# Side-chain edits in a minibinder against a bacterial B3/B4 domain protein

The target was a bacterial B3/B4 tRNA-binding domain-containing protein.

Target sequence: MDFSIEAGIFDYFPGMRLVVAAAEGMSVPTDSEPVAAFLREGWRNAAAASRAYGNPQSHPFIKPWGERMKGAGAPRKDFPSSIEALTRRAGKSESPFSIHPFVDFYNAVSLSYLVPAGGFDIDALREGLALRLSRQGDSFTALDGEAGVDIPPGEVSYADGGMIVTRHFVWKQSRHAIITPESRNIFFVSEILGELPQDTAQNVLDALTEGLRRFFSAEVRGDILDAGHRSMRIR

Starting binder sequence: SGIELLEHLGTQEDAKDMLKGLKKEYLKNPNLTFEEILKVMSKVAEKYDIDASGANIAAKMLYATQKSPDEKEREAFKKFVLDN

All structures and outcomes described here were predicted by a model, and none was tested in the laboratory.

## Binder helix 4 and the other contacting helices

The first trial, p.Ser53Phe in binder helix 4, came out far behind the starting design in the prediction. The serine had lain in light contact with target Val103, Tyr106, Gly119, Gln173, Ile178 and Ile179, whereas the phenylalanine pressed against Tyr106, Gln173 and Ile178. The ring was probably too large for this enclosed site. The starting design remained the reference, the best design so far.

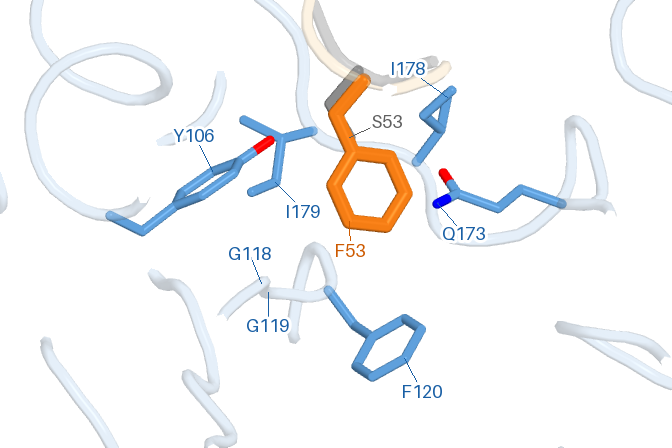
Close-up of p.Ser53Phe, with the old side chain in gray, the new one in orange and target residues, including Tyr106, Gln173 and Ile178, in blue. Only one of the repeated predictions is pictured each time, with dashes for its possible hydrogen bonds; only those that persist from model to model count as bonds in the text.

With p.Asn56Tyr, one turn along the helix, the prediction was level with the reference, and the edit was not kept. Both side chains rested against target Leu143 and Ile178. Tyrosine gave up asparagine's hydrogen bond to the backbone of target Ile179 but reached Thr180, so added surface contact may have offset the lost bond.

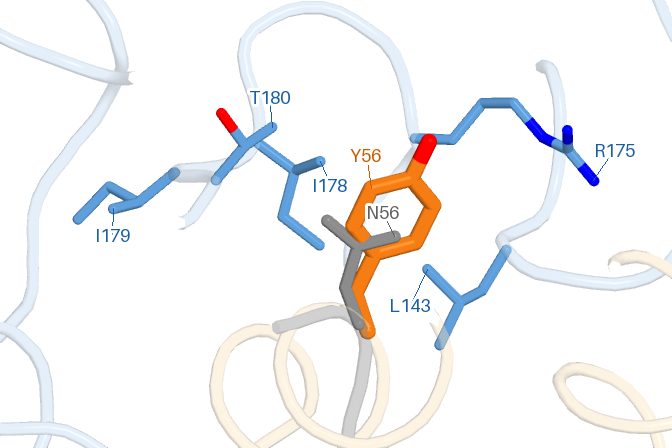
The p.Asn56Tyr edit beside target Leu143, Ile178, Ile179 and Thr180.

In helix 1, p.Leu5Phe came out ahead in the prediction and was carried forward in the new reference. Leucine had only grazed target Ile99, and phenylalanine did the same. Although an aromatic ring offers more hydrophobic surface, the contacts did not explain the gain.

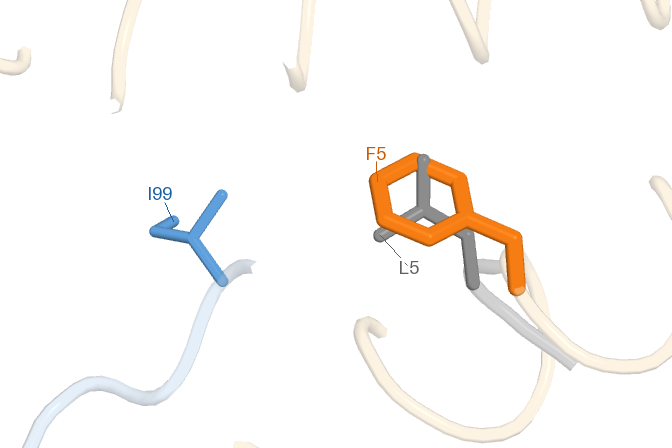
Close-up of p.Leu5Phe with target Ile99.

Shortening an acidic side chain in helix 3 by p.Glu35Asp left the prediction essentially unchanged, and the reference stood. Glutamate had formed a salt bridge with target Arg175, while aspartate made no lasting contact with the target. That ion pair therefore appeared to contribute little.

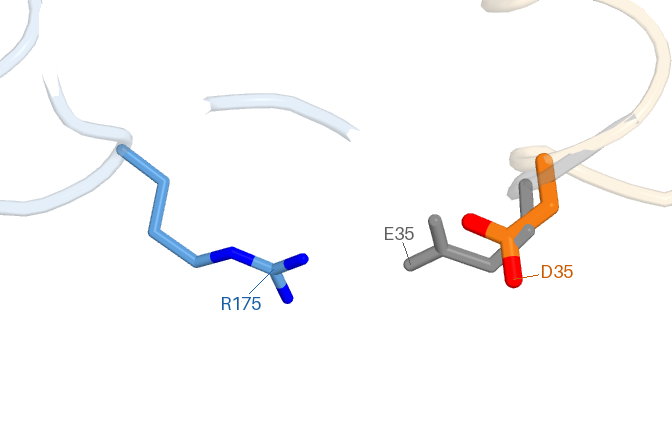
The p.Glu35Asp edit and target Arg175.

Back in helix 4, p.Ile57Leu finished even with the reference and was not retained. Either isomer sat against target His100, Ile179, Thr180 and Pro181, but leucine exchanged contact with Ile99 for Val103. The salt bridge from binder Glu35 to target Arg175 also disappeared. The site seemed to accept an aliphatic group of this size with either branching pattern.

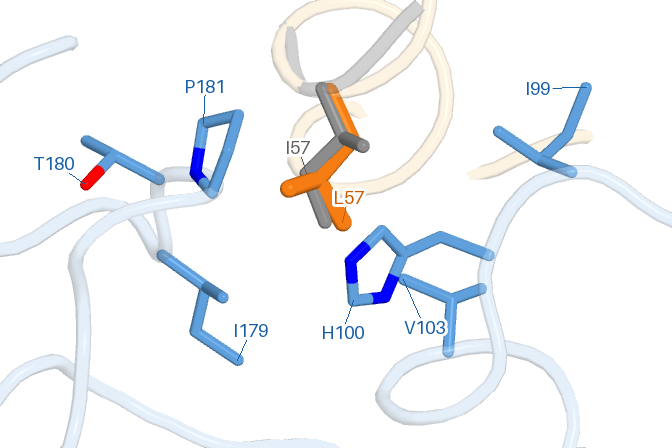
Close-up of p.Ile57Leu among target Ile99, His100, Val103, Ile179, Thr180 and Pro181.

The edit p.Ser53Val came out neither ahead nor behind, so serine stayed. Valine turned light touches into close nonpolar contact with target Val103, Ile178 and Ile179, while binder Ile57 lost its contact with Ile179. Together with the phenylalanine result, this suggested that the site had room for a modestly larger side chain but did not reward one.

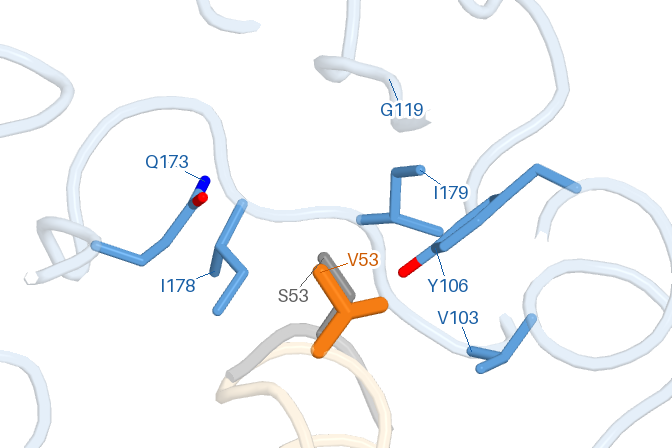
The p.Ser53Val edit with target Val103, Tyr106, Ile178 and Ile179.

## The target loop around Phe97 and Ser98

The helix 2 edit p.Asp14Phe put the design ahead in the prediction. Aspartate had made a salt bridge with target Arg89; phenylalanine instead lay against target Phe97 and Ile99. Binder Glu13 and Tyr48 also gained contact with Phe97, and the backbone of binder Lys47 formed a hydrogen bond to Arg89, while binder Gln12 drew away from Phe97 and binder Ile57 from Ile99. Covering the hydrophobic side chains of this loop was plausibly worth more than the ion pair, though the neighboring rearrangements may have contributed. The reference now carried both Phe5 and Phe14.

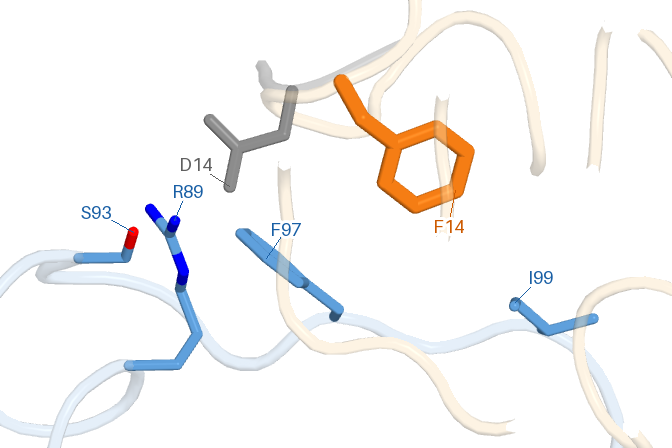
Close-up of p.Asp14Phe with target Arg89, Ser93, Phe97 and Ile99.

Against this reference, p.His8Lys in helix 1 made no appreciable difference and was set aside. Histidine had hydrogen-bonded to both the backbone and the side chain of target Ser98. Lysine lost the backbone bond but extended to target Ile99, which binder Phe14 ceased to cover. Contact thus seemed to be redistributed without net benefit.

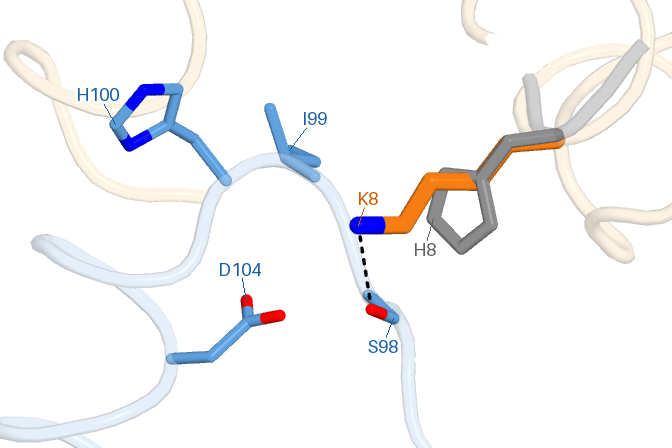
The p.His8Lys edit near target Ser98, Ile99, His100 and Asp104.

A tie also followed p.Glu13Pro, in the binder loop before helix 2, and glutamate was retained. Proline preserved contact with target Phe97 but could not reproduce the hydrogen bond to target Ser93. Meanwhile, the side chain of binder Tyr48 shifted from target Phe97 to Arg89. The bond to Ser93 was apparently dispensable.

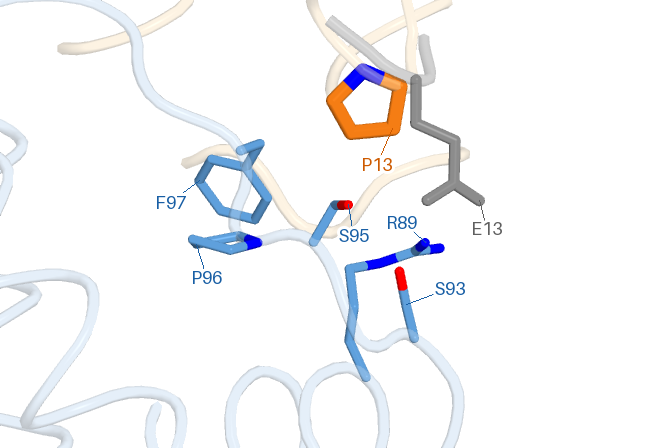
Close-up of p.Glu13Pro with target Arg89, Ser93, Pro96 and Phe97.

At the end of helix 3, p.Tyr48His stayed level in the prediction and was not adopted. Tyrosine had leaned on target Phe97 and made a backbone hydrogen bond to target Arg89. Histidine merely brushed both, and binder Glu13 lost its contact with Phe97 as well. The contacts did not explain why these losses cost so little.

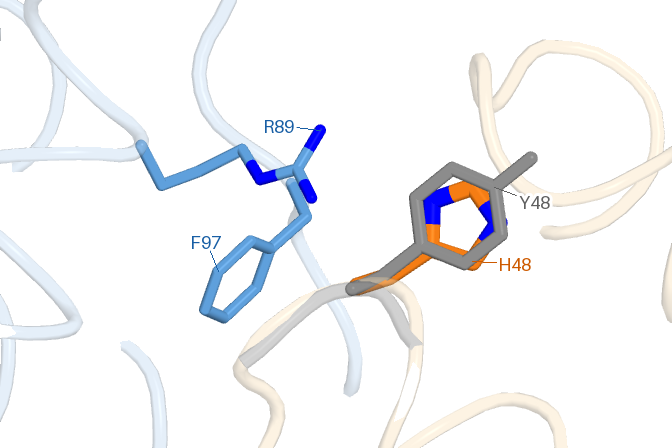
The p.Tyr48His edit alongside target Arg89 and Phe97.

## Positions facing target Ile99 and Arg89

In helix 4, p.Ala58Met ran even with the reference, which was unchanged. Alanine had scarcely reached target Ile99, whereas the long, flexible methionine made full contact with it. Binder Ile57 lost contact with target Ile179, which may have cancelled any benefit.

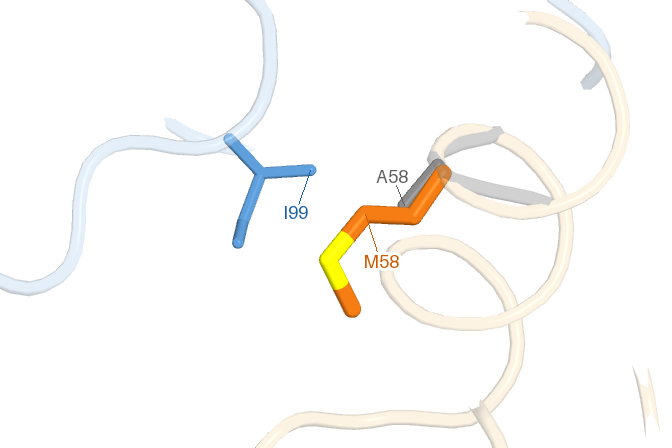
Close-up of p.Ala58Met with target Ile99.

The branched alternative, p.Ala58Val, likewise came out level and was not kept. Valine also closed the gap to target Ile99, while binder His8 no longer sat as closely against target Ser98. Extra nonpolar bulk at position 58 appeared to be tolerated without being useful.

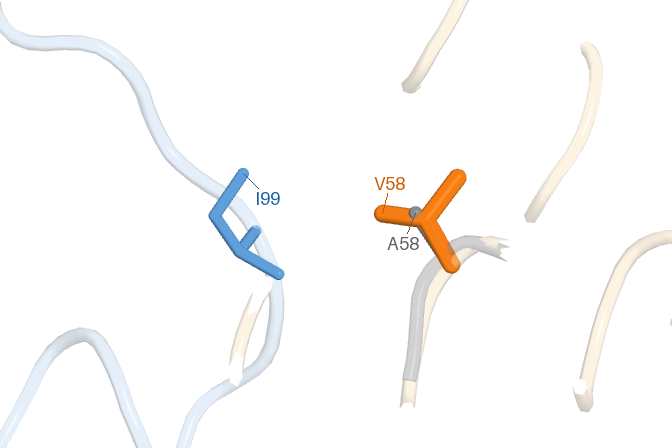
The p.Ala58Val edit next to target Ile99.

At the same position, p.Ala58Asp fell far behind in the prediction and was rejected. The variant could not be placed reliably on the target, so its contacts were unknown. Because alanine, valine and methionine were all accepted, size was an unlikely cause. More probably, a carboxylate beside target Ile99 would have had to shed water without finding a polar partner.

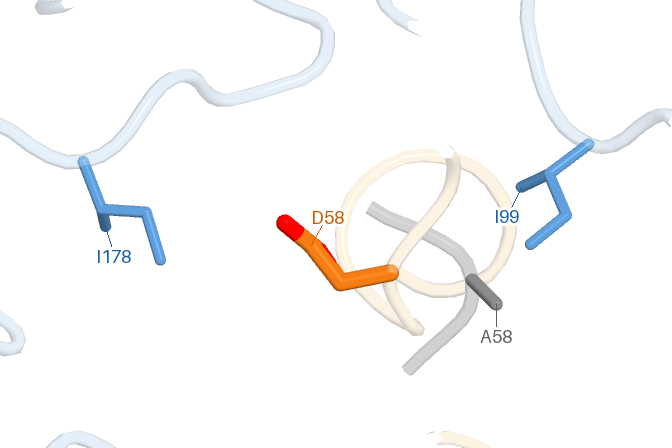
The p.Ala58Asp variant laid onto the reference pose, with target Ile99 and Ile178.

In the loop between binder helices 3 and 4, p.Asp49Gln left the design on a par with the reference and was not carried forward. Glutamine stayed against target Ala85 and Arg89 but lost aspartate's salt bridge to the arginine. The backbone hydrogen bonds from binder Lys47 and Tyr48 to Arg89 also vanished. In their place, binder Glu13 left target Phe97 and paired with Arg89, and Tyr48 settled against that arginine. This exchange of partners may have compensated for the losses.

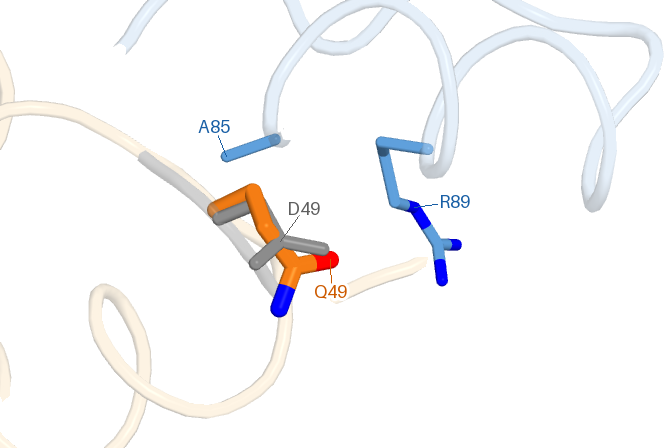
Close-up of p.Asp49Gln with target Ala85 and Arg89.

The helix 1 edit p.Phe5Arg came out about even in the prediction, so phenylalanine remained. Arginine made no stable target contact, giving up the slight touch on Ile99. Elsewhere, binder Ser53 gained contact with target Ile179, and binder Met61 with target Ile99. Since a charged residue did about as well as the ring, phenylalanine's earlier advantage over leucine was unlikely to reflect direct hydrophobic contact with the target.

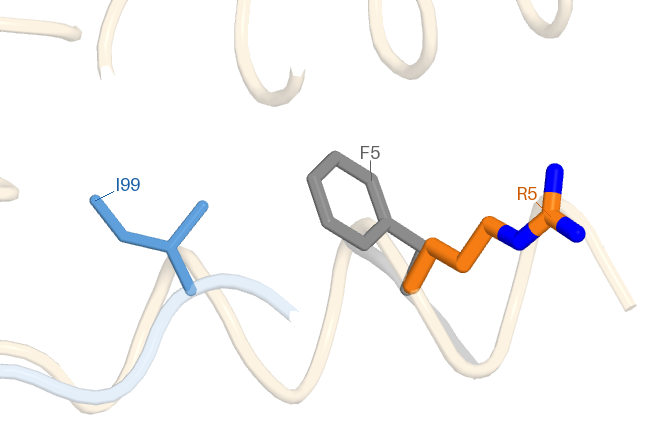
The p.Phe5Arg edit and target Ile99.

## The interface as a whole

The best design overall was p.Leu5Phe/p.Asp14Phe, which came out far ahead of the starting design in the prediction and had a confidently modelled interface.

Final binder sequence: SGIEFLEHLGTQEFAKDMLKGLKKEYLKNPNLTFEEILKVMSKVAEKYDIDASGANIAAKMLYATQKSPDEKEREAFKKFVLDN

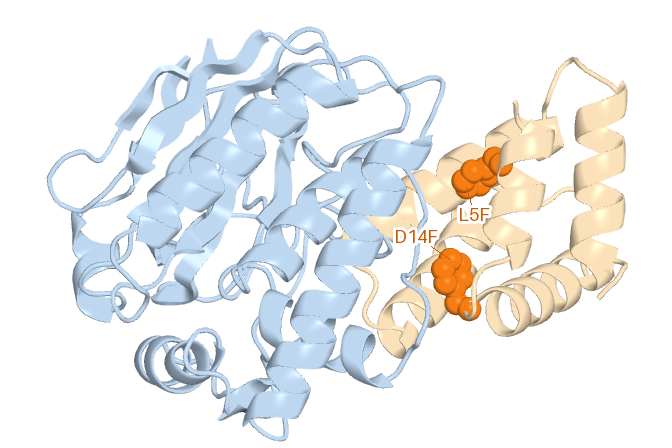
The whole final complex, with the target in pale blue, the binder in pale orange and the side chains changed by p.Leu5Phe/p.Asp14Phe as orange spheres.

The predictions favored hydrophobic cover for target Phe97 and Ile99, supplied by binder Phe14 and Ile50, with an aromatic residue preferred to an acidic one at position 14. Helix 4 carried the other main surface: binder Asn56, Ile57, Lys60 and Met61 together covered target Ile178 to Pro181 and reached His100 and Leu143. Position 57 accepted isoleucine or leucine, and position 56 asparagine or tyrosine. At position 5, phenylalanine was favored over leucine and matched by arginine, for reasons that remained unclear.

Polar contacts joined binder His8 and Gln12 to target Ser98, binder Asp51 to target Tyr106, and binder Ser42 to target Asp144; of these, only His8 was varied. The polar contacts made by binder positions 8, 13, 35 and 49 could each be reduced with little predicted effect.

The clearest restrictions lay in helix 4. The predictions favored a small residue such as serine or valine at binder position 53 and a nonpolar one at position 58, where alanine sufficed. The features to avoid were a bulky ring at position 53 and a negative charge at position 58, facing target Ile99.